What a Nanobody Needs at One Face of a Histidine Kinase

The target is a histidine kinase from Actinomycetaceae, possibly a single domain of it.

Target sequence: MTPSKPSHSQLPSTVARHLPTYDASAPCERLEDGRVVIAGKYAFFVASDEGVHLAAMWYEVQHARWNAEKRTLSVTWVDPDREPFTGVTISEDPERFMTLMSEAVSQSIVTQRSVTVDSGATVTAAIRRTADGQLFSTLVSDGPLTGEEAHQADALERDVREGVGLD

Starting nanobody, numbered sequentially from its first residue: QVQLVESGGGLVQAGGSLRLSCAASGFTSGINFMYWYRQAPGKEREWVAAIYSYGSTTEYADSVKGRFTISRDNAKNTVYLQMNSLKPEDTAVYYCYVVLSRSYWGQGTQVTVSA

In silico complex, binder last:
């Protein structure tokens, strides 16, 4: 009969060889298209037996979300010009993997503040930490800003920078 | 526009050395994952070396360990492959490869190692 249980957290060796050695046992989820998403120590990866197709440091990730009805993992970036990632997982319940992703993203954020500007856009200013421990700020808007709203966004970023001593 | 430009290839006798360079331009953020691949005539493209966001984190294919060294200059967004003790089996087109939201390939540089 079938094996008692699959090890969906076990990264295939044919994929792991394309990753940093310390991520050879990293948490992963298989996608329906044959790729694997991996929650590495410092980075999120999308890879296959052919190699790594997408990579991002955790401090480059804005949000990771799971849609149970569509079994779709979605990842958005702090860089608004970077196309979001989506993938349909084989698993119907990747809750453990999603928790690990959320924790990794949270650990890259020192502090953040959000405001909704008059046009209805949400602006988020954050202080992020690189893998080397260096602090830097990001400023993200989910929509276009007017000149006055851009000044408001700049002030928000300045406030979070001052809060951690970057200026 | 994102561009990867390899250089440093050429003809060299067995036992010799070459240093390949890959200059990356058009990226708006730091490049954290850079690789060298190679493809010999009639063969599939194979992985050679990788360098990650820490300059101290490098990985090599077994066939080149101890002979090749990958390195990078972050200020110039340039990755290097120092190839020592070259063998005829190292003859191939060498490609720079960068991964971000998508993969980027250079056009390749030819390395020919004569017996």
């Amino acid at each position: 009969m079938t094996p008692s249980k699959p090890s969906h957290s076990q990264l295939p060796s044919t994929v792991a060889r394309h990753l940093p050695t310390y991520d050879a046992s990293a948490p992963c989820e298989r996608l329906e298209d044959g790729r694997v998403v991996i929650a590495g120590k410092y980075a999120f990866f999308v890879a296959s037996d052919e190699g790594v197709h997408l990579a991002a440091m955790w401090y480059e990730v804005q949000h990771a979300r799971w849609n149970a009805e569509k079994r779709t993992l979605s990842v958005t970036w702090v860089d608004p010009d970077r196309e979001p990632f989506t993938g349909v997982t084989i698993s119907e319940d990747p809750e453990r993997f999603m928790t690990l992703m959320s924790e990794a993203v949270s650990q890259s954020i020192v502090t953040q503040r959000s405001v909704t500007v008059d046009s209805g856009a949400t602006v988020t200013a954050a202080i992020r930490r690189t893998a080397d421990g260096q602090l830097f700020s990001t400023l993200v808007s989910d929509g276009p800003l007017t000149g006055e709203e851009a000044h408001q966004a700049d002030a928000l970023e300045r406030d979070v920078r001052e809060g951690v001593g970057l200026d | 526009q994102v561009q990867l430009v390899e250089s440093g290839g050429g003809l060299v006798q067995a036992g010799g050395s070459l240093r390949l360079s890959c200059a990356a331009s058009g990226f708006t953020s730091g490049i954290n994952f850079m690789y060298w691949y190679r493809q010999a005539p009639g063969k599939e493209r194979e992985w050679v070396a990788a360098i990650y966001s820490y300059g101290s984190t490098t990985e090599y294919a077994d066939s080149v360990k101890g002979r090749f060294t990958i390195s990078r200059d972050n200020a110039k967004n340039t990755v290097y492959l120092q190839m020592n003790s070259l063998k005829p089996e190292d003859t191939a087109v060498y490609y720079c490869y960068v991964v971000l939201s998508r993969s980027y390939w250079g056009q390749g540089t030819q390395v020919t190692v004569s017996a």

The structures and the changes in binding described here were all computed, and none was measured.

Step 1. The first replacement was N32Y, in CDR1 of the binder. For N32Y, predicted binding to the target was lower, so the starting design remained the working design. N32 had packed against M57, on a strand of the target. With tyrosine there, the model gave no dependable placement of the binder, so the new side chain's contacts are unknown. Tyrosine is much larger than asparagine, and the extra bulk may have been hard to fit.

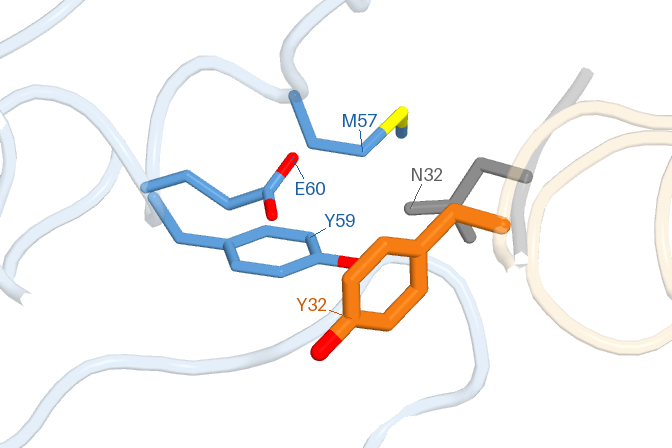
Close-up of N32Y, with the old side chain in gray, the new one in orange and target residues M57, Y59 and E60 in blue. In every panel, a dashed line is a polar contact in that particular model; only those that persist from model to model count as bonds in the text.

Step 2. Three replacements were made together: Y35N in CDR1, Y54A in CDR2 and S103P in CDR3. In the presence of Y35N, Y54A and S103P, binding to the target appeared diminished in the prediction, and the working design was unchanged. Y54 had been the main contact of the three, packing on the target's loop residues Y42 and A131. Y35 touched H18 and V52 only lightly, and S103 did the same with H53. The variant's pose was too uncertain to show what replaced these contacts. Alanine has no aromatic ring to cover Y42, which may have contributed, but the three effects cannot be separated.

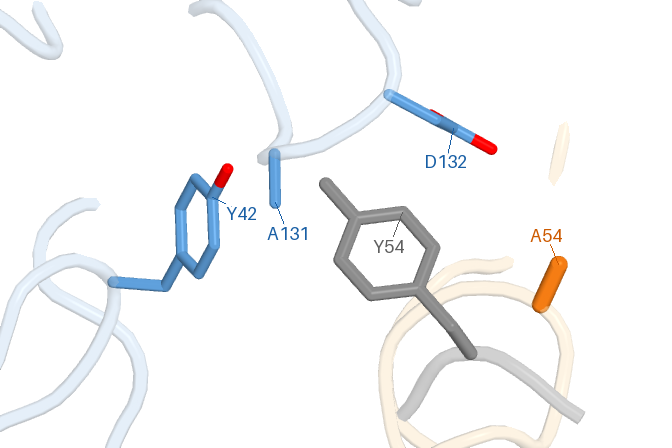
Close-up of Y54A, with target residues Y42, A131 and D132.

Step 3. The next set was S29T and Y35E in CDR1, with Y52I in CDR2. For this binder, the combination of S29T, Y35E and Y52I was predicted to hinder binding, and the working design stayed in place. Y52 had packed on P20, in a target loop. Y35 had made only slight contact with H18 and V52, and S29 had no lasting contact with the target. No reliable interface was modelled for the variant. One possible reason is the loss of tyrosine's aromatic ring beside P20, though this trial does not isolate Y52I from its companions.

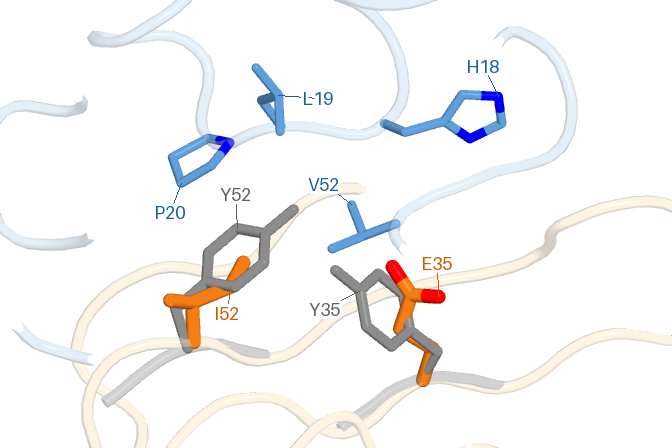
Close-up of Y52I and Y35E, with the variant laid onto the earlier design's pose and target residues H18, L19, P20 and V52.

Step 4. This step combined Y35H in CDR1 with Y54G and E59Y in CDR2. As a variant of the working design, the triple replacement was predicted to be a weaker binder of the target, and it was not carried forward. E59 had been well engaged: its side chain hydrogen-bonded to T21 in a target loop, including that residue's backbone. Y54 had packed on Y42 and A131, while Y35 sat lightly near H18 and V52. The model could not settle on a pose for the new side chains. Tyrosine lacks glutamate's negative charge and is bulkier, so it may be a poor substitute beside T21. Glycine at 54 could matter as much.

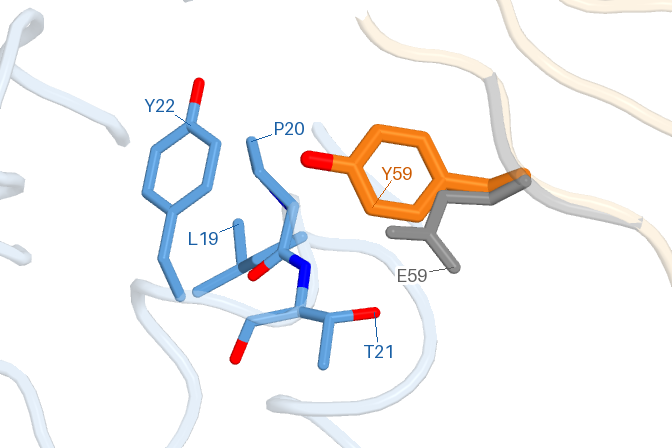
Close-up of E59Y, with the variant laid onto the earlier design's pose and target residues L19, P20, T21 and Y22.

Step 5. A single replacement, G55T, was made in CDR2. For G55T, predicted binding to the target was much higher, and this variant became the working design. G55 had no steady contact with the target, whereas T55 packed on Y42. Elsewhere, the backbone of S103 gained a hydrogen bond with the backbone of H53, on a target strand. Glycine has no side chain to offer, so the likely benefit of threonine is the small surface it places against Y42. Because G55T was made alone, the predicted gain belongs to it.

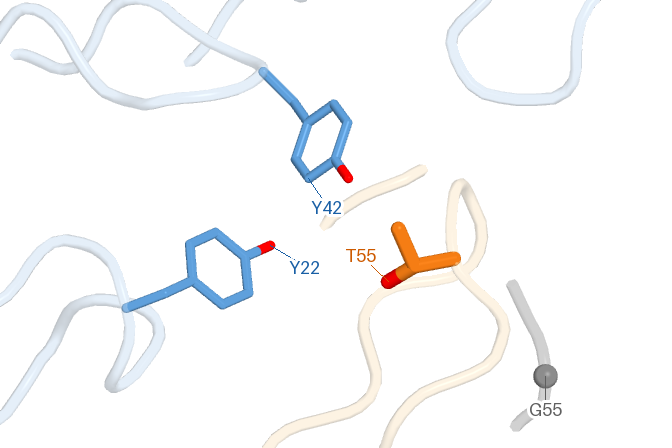
Close-up of G55T, with the old binder laid onto the new pose and target residues Y22 and Y42.

Step 6. N32Y was tried again, now in the design carrying T55. In the presence of N32Y, binding to the target again appeared diminished in the prediction, and T55 went forward without it. This time the pose was clear. Y32 kept the packing on M57 and added a hydrogen bond to Y59, in a target helix, while the Y35 side chain gained a hydrogen bond to the backbone of H18. On paper that is a richer interface, so the contacts do not explain the result. It is a useful warning that counting contacts does not settle predicted affinity.

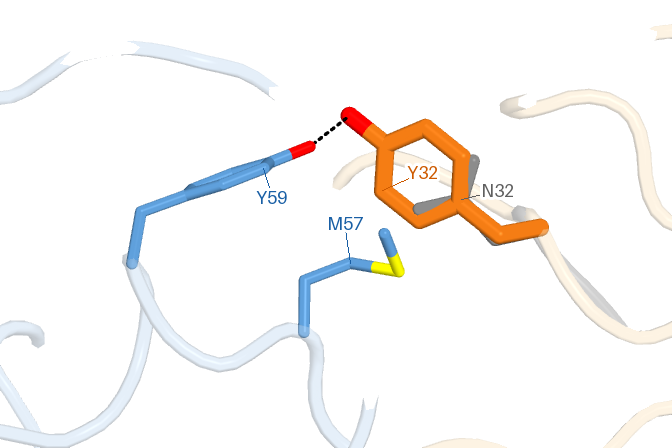
Close-up of N32Y in the T55 design, with target residues M57 and Y59.

Step 7. Three phenylalanines were introduced together: Y54F in CDR2, with V99F and R102F in CDR3. For this binder, the set of Y54F, V99F and R102F was predicted to hinder binding strongly, and the working design was kept. In that design Y54 hydrogen-bonded to Y22 and packed on Y42 and M57. V99 packed on V52, L54 and A55 along the target's strands, and R102 only grazed H53. The variant had no trustworthy pose. Phenylalanine keeps the ring of Y54 but has no hydroxyl, so it could not make the hydrogen bond to Y22. That may be part of the cause, but the bulkier F99 and the lost charge at 102 are equally open to blame.

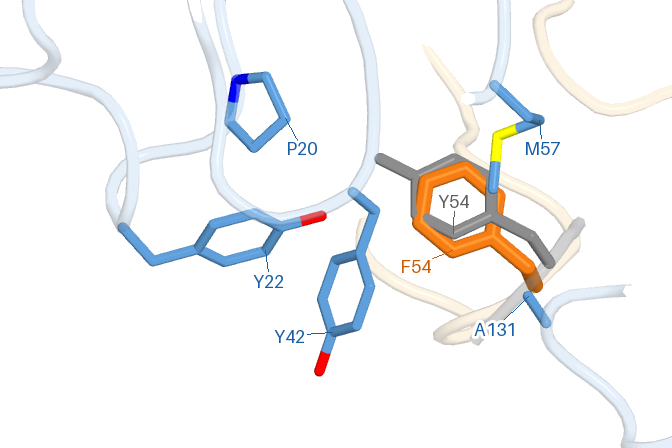
Close-up of Y54F, with target residues P20, Y22, Y42, M57 and A131.

Step 8. The next three replacements were G30S and F33W in CDR1 and L100G in CDR3. As a variant of the working design, this combination was predicted to be a stronger binder of the target, and it became the new working design. W33 kept the packing of F33 on A43, F45, A55 and M57 and extended it to A56. G100 kept its backbone-to-backbone hydrogen bond with A55 but lost the backbone hydrogen bond to R82. S30, like G30, made no steady contact. Y35 hydrogen-bonded to the backbone of H18, while N32 no longer packed firmly on M57. The larger aromatic surface of tryptophan suits this largely nonpolar patch and may have helped, but the improvement belongs to the set of three.

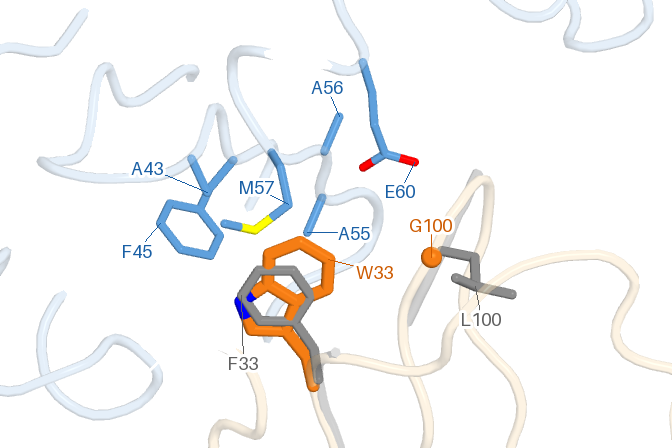
Close-up of F33W and L100G, with target residues A43, F45, A55, A56, M57 and E60.

Step 9. N32Y was now placed beside W33. For N32Y, predicted binding to the target was far lower, and N32 was retained. In the working design N32 had only slight contact with M57 and Y59, so little was given up by removing it. No firm pose emerged for Y32. A large side chain next to the new tryptophan may have been crowded, though the model does not show this directly.

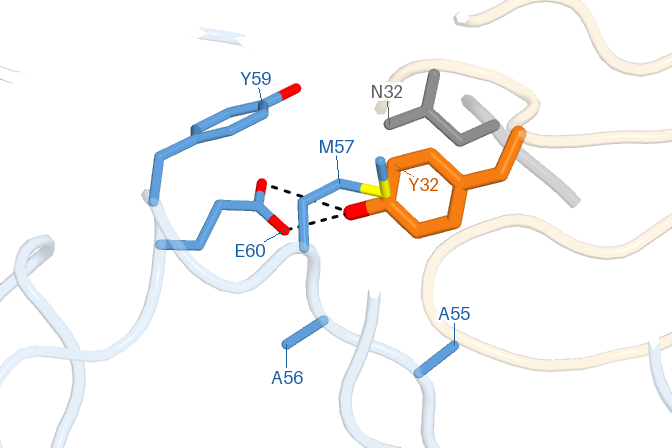
Close-up of N32Y beside W33, with target residues A55, A56, M57, Y59 and E60.

Step 10. N32Y returned along with M34I, also in CDR1, and Y52I in CDR2. In the presence of N32Y, M34I and Y52I, binding to the target appeared greatly diminished in the prediction, and the working design did not change. N32 was only a light contact, M34 had no steady one, and Y52 packed on P20. The interface of the variant could not be placed with confidence. N32Y alone had already given a similar predicted loss, so this trial cannot show what the other two added.

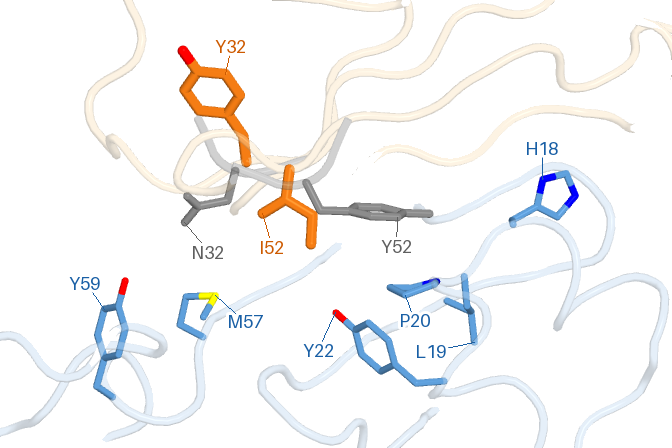
Close-up of Y52I and N32Y, with the variant laid onto the earlier design's pose and target residues H18, L19, P20, Y22, M57 and Y59.

Step 11. Y52H was then made alone in CDR2. For this binder, Y52H was predicted to hinder binding strongly, and Y52 stayed. Its packing on P20 was the contact at stake, and the modelled pose of the H52 variant was too unsure to say what took its place. Histidine is aromatic, but it is smaller and more polar than tyrosine, so it probably offers proline a less suitable surface.

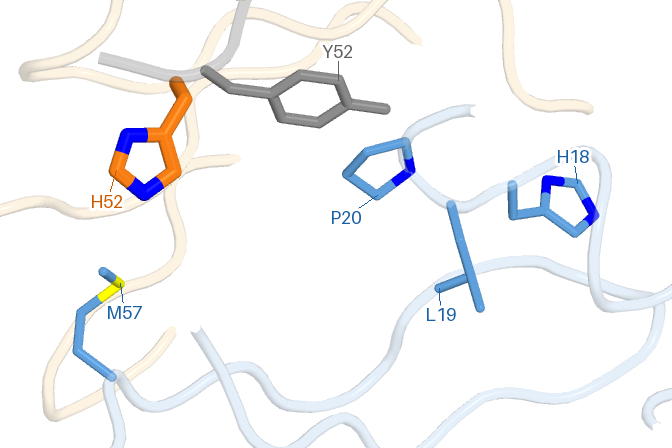
Close-up of Y52H, with target residues H18, L19, P20 and M57.

Step 12. The same position was tested with Y52I alone. As a variant of the working design, Y52I was predicted to be a far weaker binder of the target, and it was set aside. Here the pose was readable: I52 still packed on P20, but Y54 lost its hydrogen bond to Y22. Isoleucine is nonpolar yet lacks an aromatic ring, so touching P20 may not be enough without tyrosine's broad, flat surface.

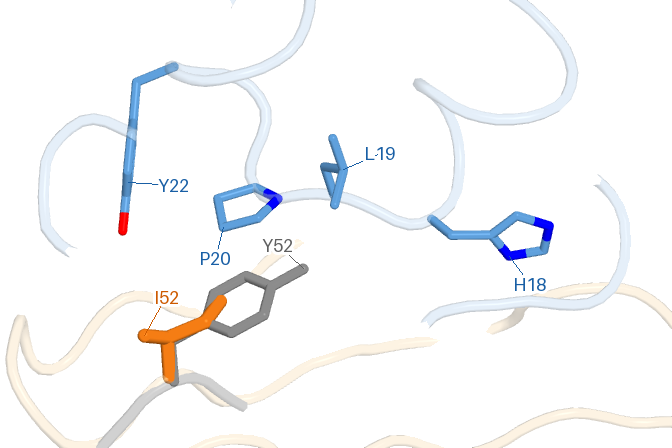
Close-up of Y52I, with target residues H18, L19, P20 and Y22.

Step 13. This set paired N32Y and W33L in CDR1 with S53T in CDR2. For N32Y, W33L and S53T together, predicted binding to the target was about steady, and the working design was left as it was. Y32 packed on A55, M57 and E60 and hydrogen-bonded to E60. L33 packed on F45, V52 and A55, giving up the tryptophan's contacts with A43, A56 and M57. T53, like S53, had no steady contact. V99 exchanged packing on A55 for packing on H53, and Y54 lost its hydrogen bond to Y22. The gains and losses may roughly cancel. Y32 may be easier to accommodate beside the smaller leucine, but S53T changed too, so the trial does not prove it.

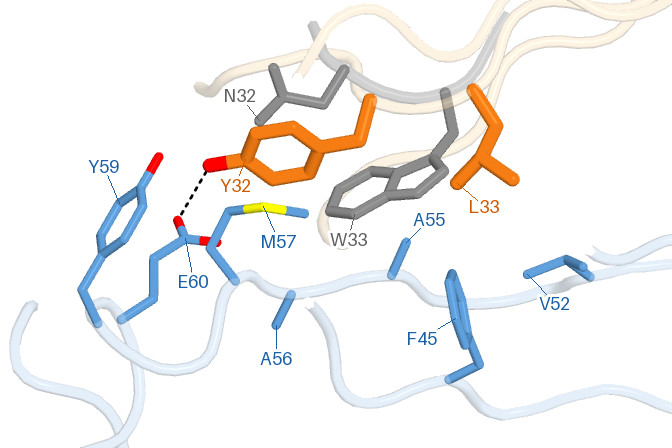
Close-up of W33L and N32Y, with target residues F45, V52, A55, A56, M57, Y59 and E60.

Step 14. S101Q was made alone in CDR3. In the presence of S101Q, binding to the target appeared essentially unaffected in the prediction, and S101 was kept. Both serine and glutamine packed on R82, in a target loop. Both are polar and uncharged, which may be why the exchange was tolerated.

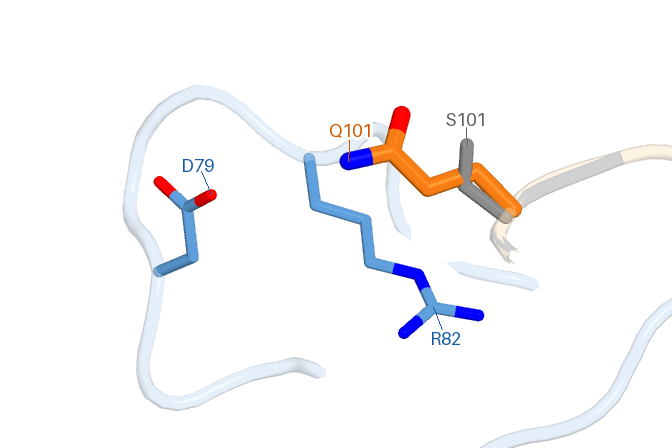
Close-up of S101Q, with target residues D79 and R82.

Step 15. The same residue was changed by S101K. For this binder, S101K was predicted to hinder binding strongly, and the working design stood. The binder shifted on the target. K101 left R82, packed on Y42 and F136, and formed a backbone-to-backbone hydrogen bond with L139. Y54 lost its hydrogen bond to Y22 and its packing on Y42 and M57. Lysine and arginine are both positively charged, so repulsion from R82 is a plausible reason for the shift.

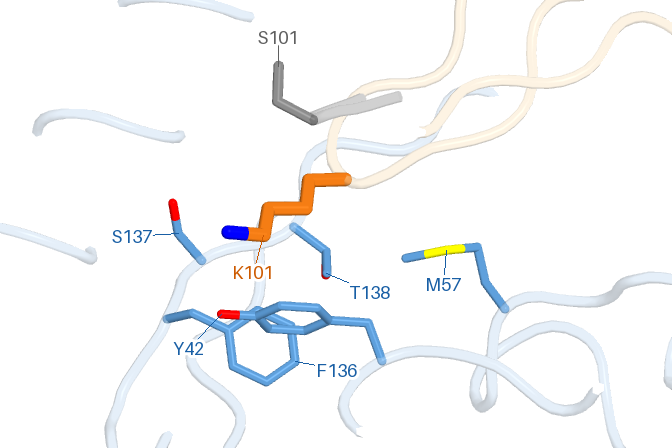
Close-up of S101K, with the old binder laid onto the new pose and target residues Y42, M57, F136, S137 and T138.

The best design overall was the one from step 8, carrying G30S, F33W, G55T and L100G. Its predicted binding was far better than that of the starting nanobody.

Final nanobody: QVQLVESGGGLVQAGGSLRLSCAASGFTSSINWMYWYRQAPGKEREWVAAIYSYTSTTEYADSVKGRFTISRDNAKNTVYLQMNSLKPEDTAVYYCYVVGSRSYWGQGTQVTVSA

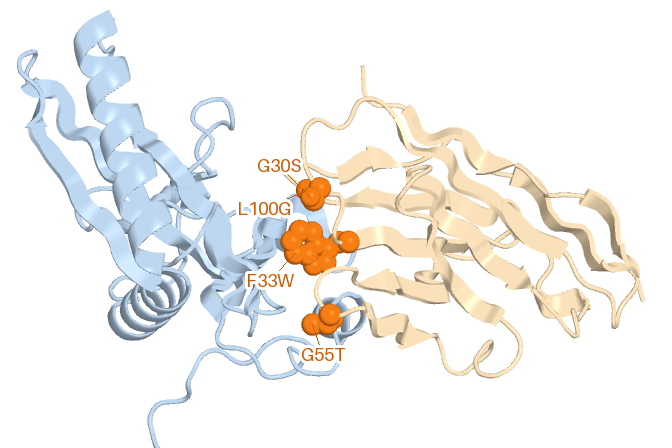
The whole final complex, with the target in pale blue, the binder in pale orange and the side chains that differ from the start shown as orange spheres.

What this target wants from a binder, as far as the predictions go, is an aromatic CDR2 anchored on its loops and a CDR3 that lies along its strands. Tyrosine at 52 is the clearest preference: histidine and isoleucine were each predicted to be far worse when tested alone, even though isoleucine still reached P20. Tyrosine at 54 is also favored, for its contacts with Y22, Y42, M57 and A131, but it was only ever replaced in company. Threonine at 55 is well supported as a small side chain against Y42. Glutamate at 59 suits T21, although its one replacement came with others.

In CDR1, a large nonpolar side chain at 33 fits the patch formed by A43, F45, A55, A56 and M57. Tryptophan is a sound choice but not a proven necessity, since leucine held steady alongside two other changes. Tyrosine at 35 can hydrogen-bond to the backbone of H18, and every set that replaced it was predicted to be worse. The predictions advise against N32Y on its own, which lowered predicted binding in all three backgrounds tried.

In CDR3, V99 offers a compact nonpolar side chain to V52, L54 and A55, while residues 100 and 103 contribute backbone hydrogen bonds to A55 and H53. Glycine at 100 is compatible with this, though its own effect was never isolated. At 101, beside R82, a small or uncharged polar side chain is favored and a positive charge is best avoided.